Designing a minibinder against a Bacillota Aha1-like protein

How do you grip a surface that is both greasy and charged? Aromatic and aliphatic side chains here sit among acids and arginines, and covering a charge means displacing the water around it. Our target is an Activator of Hsp90 ATPase homologue 1/2-like C-terminal domain-containing protein from Bacillota.

Here is its sequence: MSKYGSLYEKEGRHVLVFERTYPFSPEKVFRIITDADLFTQWYPFATGEMDLNVGGKIKFDDGEGSIYEAVITELNPPHSFCFREVDDLVDIRIKEGDQGCILTFSHAFDDQTMAMYIAAGWHRCLDVLGQLIHGDKIEWEDNALELREYYQKSFR

We begin with this 88-residue minibinder: MKKLTEEDKKELRELIEKLIEKSGKYEGDDFDIDDPEEFKSIVRWILKEAAKFFPFIPPENIDEEIEDLSAEELKEFIEYILKKYEKR

Folding the sequences together gives this model.
């Protein structure tokens, strides 16, 4: 199964989709992705302030005094965690697989010219999430430029 | 950051000025694109603004991204941010 994201068009929007598999239950993976302290380790600028219910806010801080928020649009443990950042939709789904679970990360957005940057960014974040899920040491690989070049070629 | 042509400087200056006006964060401030420290500071600000909309740069890597950024990439980020401000 490819670790790389795919770009689709759906209902007039661009949708970037990643599929990752883990040898753990959906319940374990869901707890990790919604854990406030762990969320700050893979999701950029997250403060750990999360009101885990539909309509609840996820707070972000750029470290310069600018606070901004996402709004949770769906939360059905252990299967879905979805939120809106401005007009972008982030959709995380976890389903049972043969030897663990399958996590599907989707990001819906409007500007195709940014697709390769968005894909490269989420790819690296999801690699770190994978490290957290496996209990490994967090390590941000120095591959941002390589990934941007890969996705630029892949998405045209 | 890679070497800027005079055309790049002209285009970037126009885009950065528009971004400052739309954001309101640098109201009344000027910047000198030929001053390396001022330019680096503005680029860092631009990257942080872009990162609010997608995880382009993990916070601990932002200085490395500045060194690898091309003029075309910077123009793309500014244009994207301006488009997002239009939706506010």
């Amino acid at each position: 199964m490819s670790k790389y994201g795919s770009l689709y068009e759906k209902e007039g929007r661009h949708v970037l989709v990643f599929e990752r598999t883990y040898p753990f239950s959906p319940e374990k993976v869901f707890r990790i992705i919604t854990d406030a302290d762990l969320f700050t380790q893979w999701y950029p600028f997250a403060t750990g302030e999360m009101d885990l219910n539909v309509g609840g806010k996820i707070k972000f801080d750029d470290g310069e005094g600018s606070i901004y928020e996402a709004v949770i649009t769906e939360l059905n443990p252990p299967h879905s965690f979805c939120f809106r950042e401005v007009d972008d939709l982030v959709d995380i789904r976890i389903k049972e697989g043969d030897q663990g679970c399958i996590l599907t990360f989707s990001h819906a957005f409007d500007d195709q010219t940014m697709a390769m940057y968005i894909a490269a960014g989420w790819h690296r974040c999801l690699d770190v999430l994978g490290q957290l899920i496996h209990g490994d040491k967090i390590e941000w690989e120095d591959n941002a430029l390589e990934l941007r070049e890969y996705y630029q070629k892949s998405f045209r | 950051m890679k070497k800027l042509t005079e055309e790049d400087k002209k285009e970037l200056r126009e885009l950065i000025e528009k971004l400052i006006e739309k954001s309101g964060k640098y109201e009344g401030d000027d910047f000198d694109i030929d001053d390396p420290e001022e330019f680096k500071s503005i680029v860092r600000w631009i990257l942080k603004e872009a990162a609010k909309f997608f995880p382009f740069i993990p916070p601990e890597n932002i200085d490395e991204e500045i060194e690898d950024l091309s003029a075309e990439e910077l123009k793309e980020f500014i244009e994207y941010i301006l488009k997002k401000y239009e939706k506010r």

All structures and binding effects here are computed, and only experiments could confirm them. Each variant is made from the best design so far.

1. Our model suggests that P58R with K84N hinders recognition of the target. The binder's loop proline originally rests against target R124 and W140, while its helix 4 lysine pairs with target D87 and D88. The variant cannot be placed reliably, so its contacts offer no explanation.

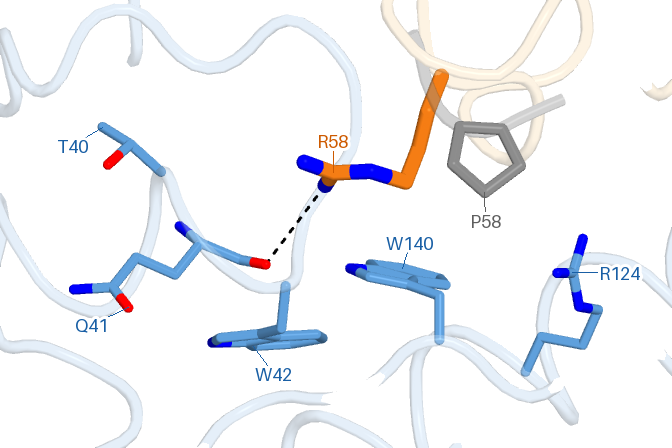
P58R is shown with the old side chain gray, the new one orange, and target residues including R124 and W140 blue. Dashes in these pictures mark polar contacts in a single prediction; the text counts only contacts that most of the models share.

2. In the prediction, K52L with F54A leaves the binder about as sticky toward the target as before. In helix 2, leucine still touches target D62 and Y68 but forfeits lysine's salt bridge to D62 and hydrogen bond to S66. In the loop, alanine keeps target I118 but loses M114 and Y117. The substitutions may be harmless, or may cancel.

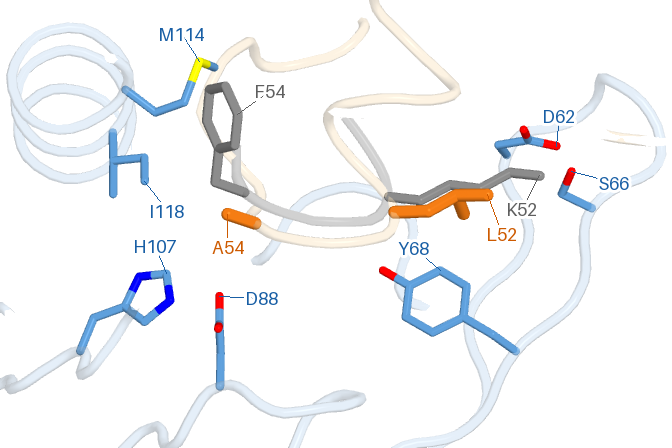
K52L and F54A appear with target D62, S66, Y68, M114 and I118.

3. With E73G and K87E, the binder is predicted to rank far below the best design so far. These helix 4 positions originally meet target Y117 and the target acids D87 and D110, respectively. No dependable pose emerges, though glycine may weaken the helix and glutamate may repel those acids.

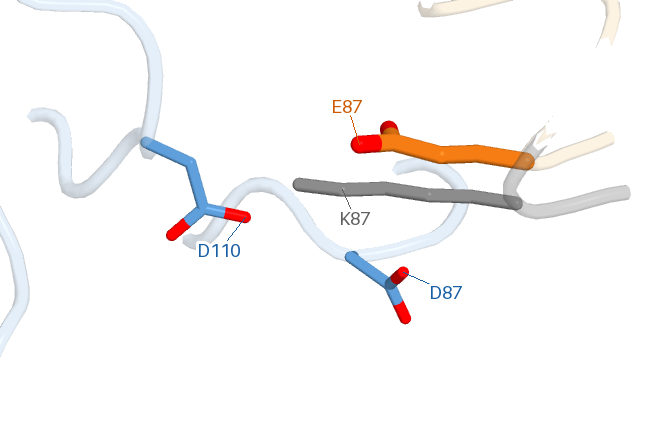
K87E is shown with target D87 and D110.

4. We assess F54H with P58L, and the modelled binder underperforms the best design so far. Histidine retains only target I118, and leucine finds no lasting partner. The binder shifts, and helix 2 loses contacts with target F45, D62 and E64.

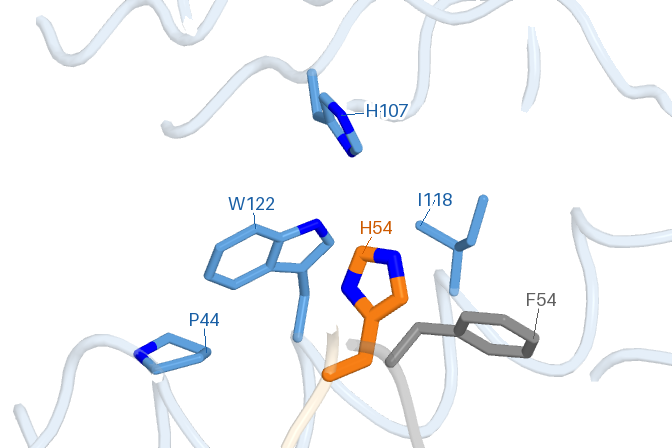
F54H appears with target H107, I118 and W122, the old binder laid onto the new pose.

5. The change is K52M with F54K, and the predicted hold is neither tighter nor looser. Methionine lies against target S66 and Y68 without the bridge to D62. The new lysine leaves phenylalanine's hydrophobic partners for target H107 and a salt bridge with E85, which perhaps compensates.

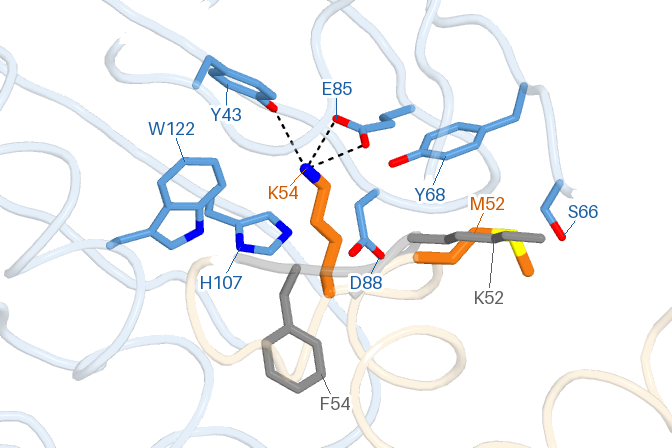
F54K and K52M are shown with target S66, Y68, E85 and H107.

6. Our model suggests that A51E with Y80F impairs recognition. Phenylalanine preserves tyrosine's contacts with target D111 and M114, but glutamate only grazes target F45, where alanine sits snugly, and the binder moves. A charge beside that ring is the likelier culprit.

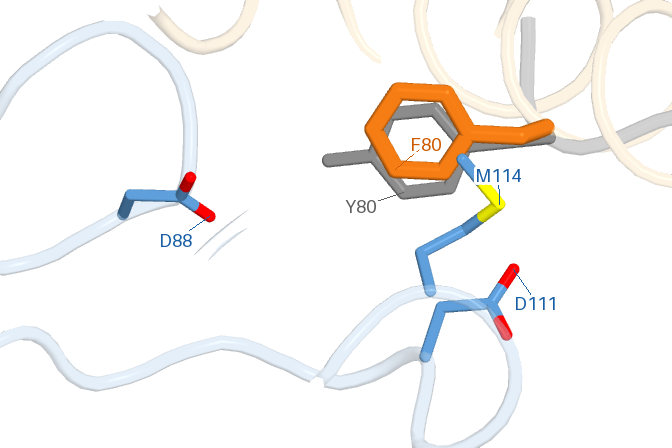
Y80F appears with target D88, D111 and M114.

7. By computation, K52I with E65V renders the binder less sticky. Isoleucine touches target D62 and S66 without lysine's polar bonds, and loses Y68. In helix 3, valine gives up a salt bridge to target R148 and scarcely reaches the surface. Either loss could contribute.

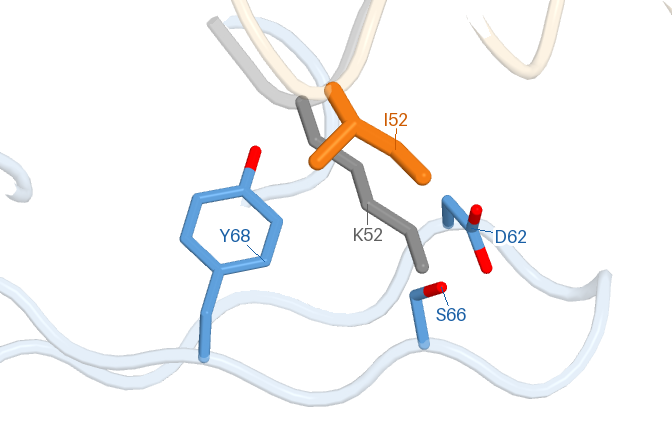
K52I is shown with target D62, S66 and Y68.

8. With K48A and E60W, the binder is expected to rank alongside the best design so far. In helix 2, alanine touches target D62 and E64 but lacks lysine's bridge to the latter. In helix 3, tryptophan stays against target W140 without glutamate's hydrogen bond. A new bridge from binder E65 to target R124 may offset these losses.

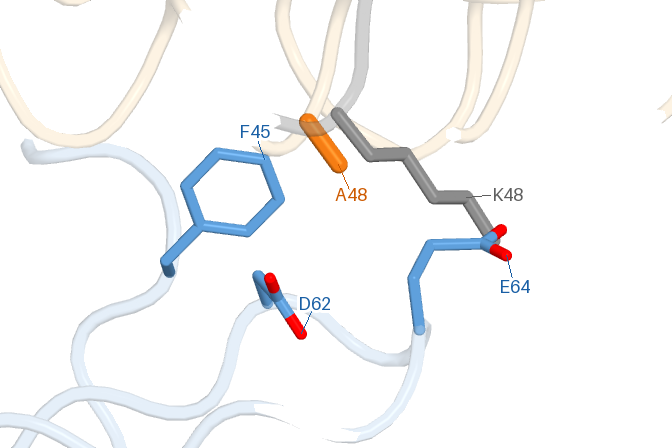
K48A appears with target F45, D62 and E64.

9. We assess F54Y with E60W, and the modelled binder performs like the best design so far. Tyrosine hydrogen-bonds to target D88 and trades M114 and Y117 for H107 and F109. Tryptophan spreads across target Q41, W42, P44 and W140. Broader contact brings no evident gain, so we still build on the starting design.

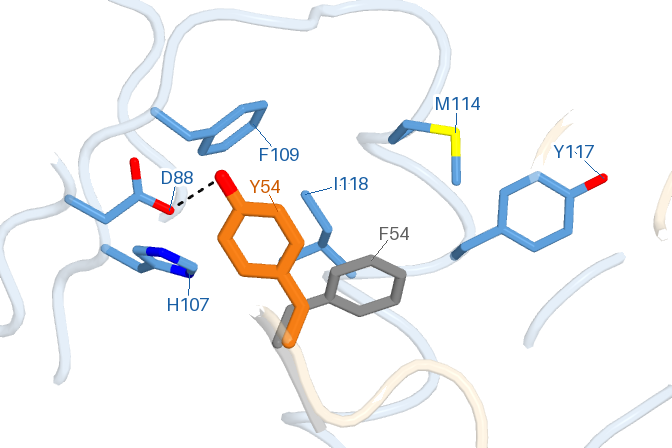
F54Y is shown with target D88, H107, F109 and I118.

10. The change is K48R with F54A, and the predicted hold is far tighter. Arginine keeps the bridge to target E64, leans on F45 and hydrogen-bonds to the backbone of D62, as suits a flat group rich in hydrogen-bond donors. Alanine touches only target I118, perhaps making room for binder F56, which now reaches target M114 and I118. We cannot divide the credit, and both substitutions carry forward.

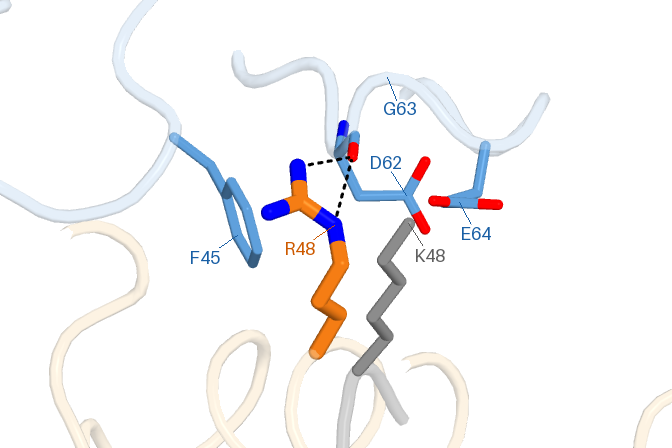
K48R appears with target F45, D62, G63 and E64.

11. Our model suggests that A54F with P55N greatly hinders recognition. Phenylalanine regains target M114 while binder F56 loses target M114 and I118, as though the rings compete. Asparagine hydrogen-bonds to target Y43 and keeps P44 and W122, but loses proline's contacts with G121 and C125.

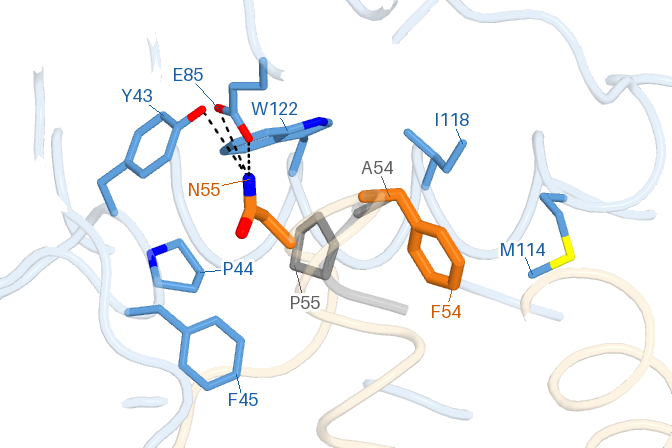
P55N and A54F are shown with target Y43, P44, M114, I118 and W122.

12. In the prediction, K52L with E60Q renders the binder far less sticky. Glutamine, like glutamate, rests on target W140. Leucine gains a backbone hydrogen bond with target Y68 but loses lysine's polar bonds to D62 and S66. That loss may be the cost, perhaps masked in variants 2 and 5 by their substitutions at binder position 54.

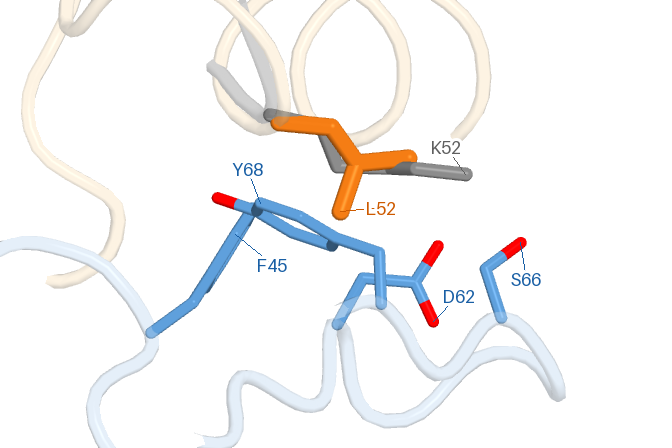
K52L appears with target F45, D62, S66 and Y68.

13. With R44E and E65W, the binder is predicted to rank far below the best design so far. Binder position 44 loses its bridge to target E64, and tryptophan swaps a bridge to target R124 for contact with Y117 and R148. Binder R48 also loses target F45 and its bridge to E64, possibly unsettled by the added acid.

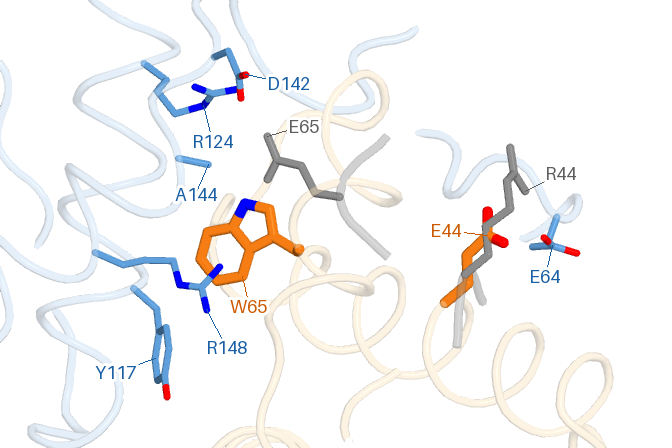
E65W and R44E are shown with target E64, Y117, R124 and R148.

14. We assess R48K with K52Q, and the modelled binder falls far short of the best design so far. Lysine still pairs with target E64 but misses F45 and the D62 backbone, while glutamine keeps only target Y68. Together they appear to loosen helix 2 from this acidic patch.

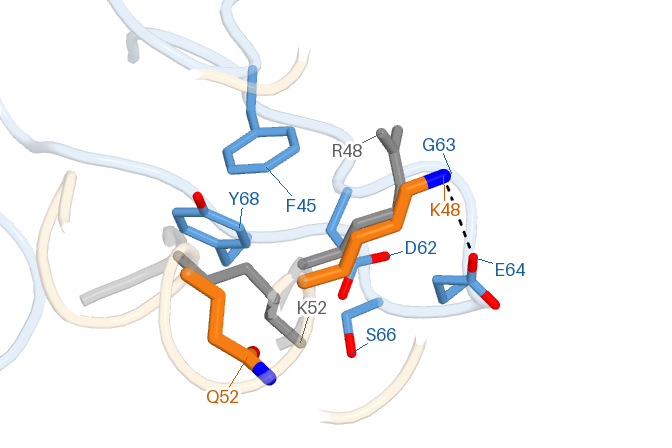
K52Q and R48K appear with target F45, D62, E64 and Y68.

15. The change is N61M with E65D, both in helix 3, and the predicted hold is tighter. Methionine gives up asparagine's hydrogen bond to target R124, still lies along R124 and W140, and adds D142. Aspartate, like glutamate, bridges to target R124 and sits near the like-charged D142. Methionine's flexible chain may fit better, but neither substitution is tested alone. Both carry forward.

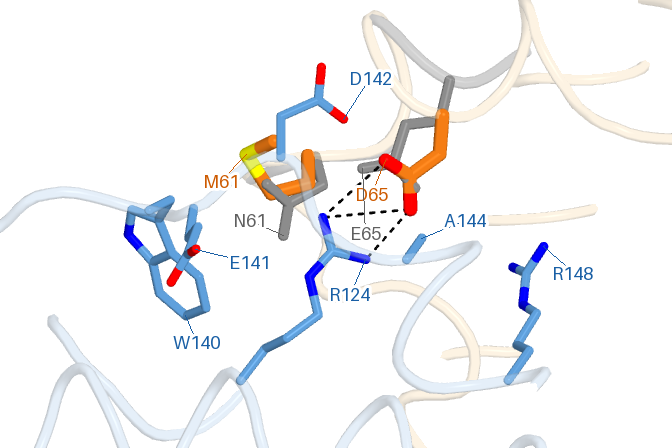
N61M and E65D are shown with target R124, W140 and D142.

16. Our model suggests that Y26A with P59Q severely hinders recognition. Binder position 26, in a loop, has no persistent target contact before or after. Glutamine keeps target F45 but loses proline's contact with P44, and helix 4 loses bridges to target D88 and D110. Either substitution might disturb the binder's own shape.

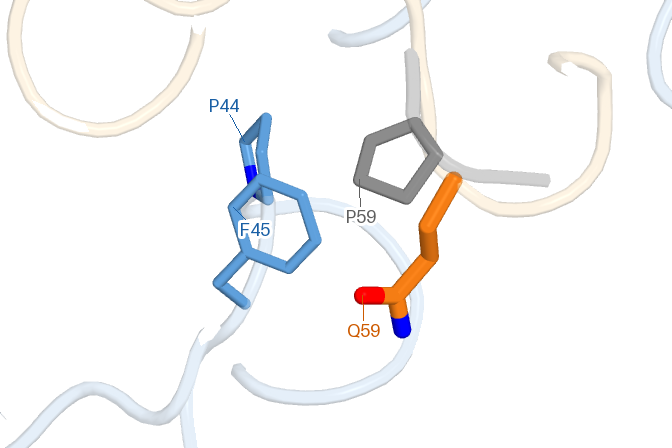
P59Q appears with target P44 and F45.

17. By computation, F56S with E76F renders the binder far less sticky. Both original residues lie against target M114 and Y117, with the ring also reaching I118 and the glutamate hydrogen-bonding to Y117. The variant has no trustworthy pose, so we can only infer that this patch loses a well-fitted cover.

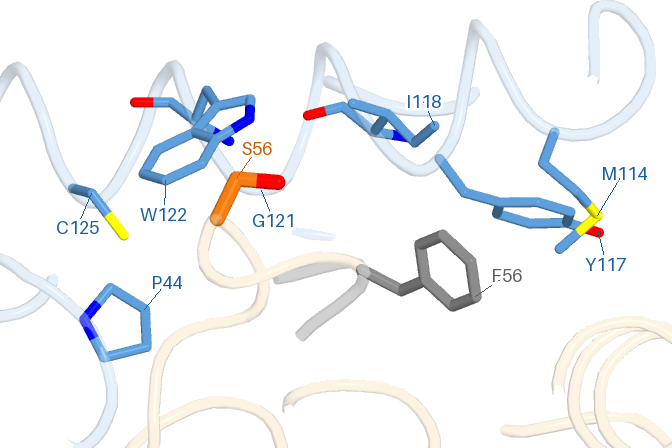
F56S is shown with target M114, Y117 and I118, the variant laid onto the earlier design's pose.

The best design overall is variant 15, which carries K48R, F54A, N61M and E65D and is predicted to bind far better than the start.

Here is its sequence: MKKLTEEDKKELRELIEKLIEKSGKYEGDDFDIDDPEEFKSIVRWILREAAKFAPFIPPEMIDEDIEDLSAEELKEFIEYILKKYEKR

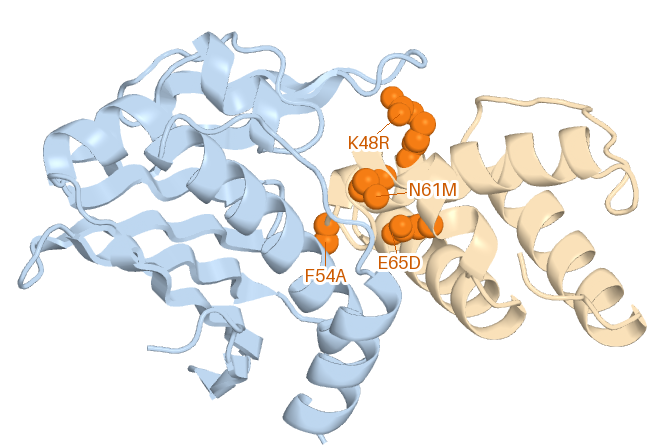
The whole final complex shows the target pale blue, the binder pale orange, and the substituted side chains as orange spheres.

So what does this target want? At the centre, the predictions favor a compact nonpolar stretch of binder: a small A54 beside an aromatic F56 that covers target M114, Y117 and I118. They also favor keeping the binder's prolines, with P55 against target G121, W122 and C125, P58 against target R124 and W140, and P59 against target P44 and F45.

Around that centre, they favor matched charges. Binder R48 and K52 meet target E64 and D62, with a small A51 beside target F45, while binder K84 and K87 meet target D88 and D110. Near target R124 and W140, the favored binder pair is a flexible, nonpolar M61 and an acidic D65.

The predictions argue against acids facing the target's acidic patches or its F45, against replacing the binder's central prolines or F56, and against removing the charge of binder K52. Extra bulk at binder position 54 shows no predicted benefit. Since every variant changes two residues, each preference for a single position remains an inference.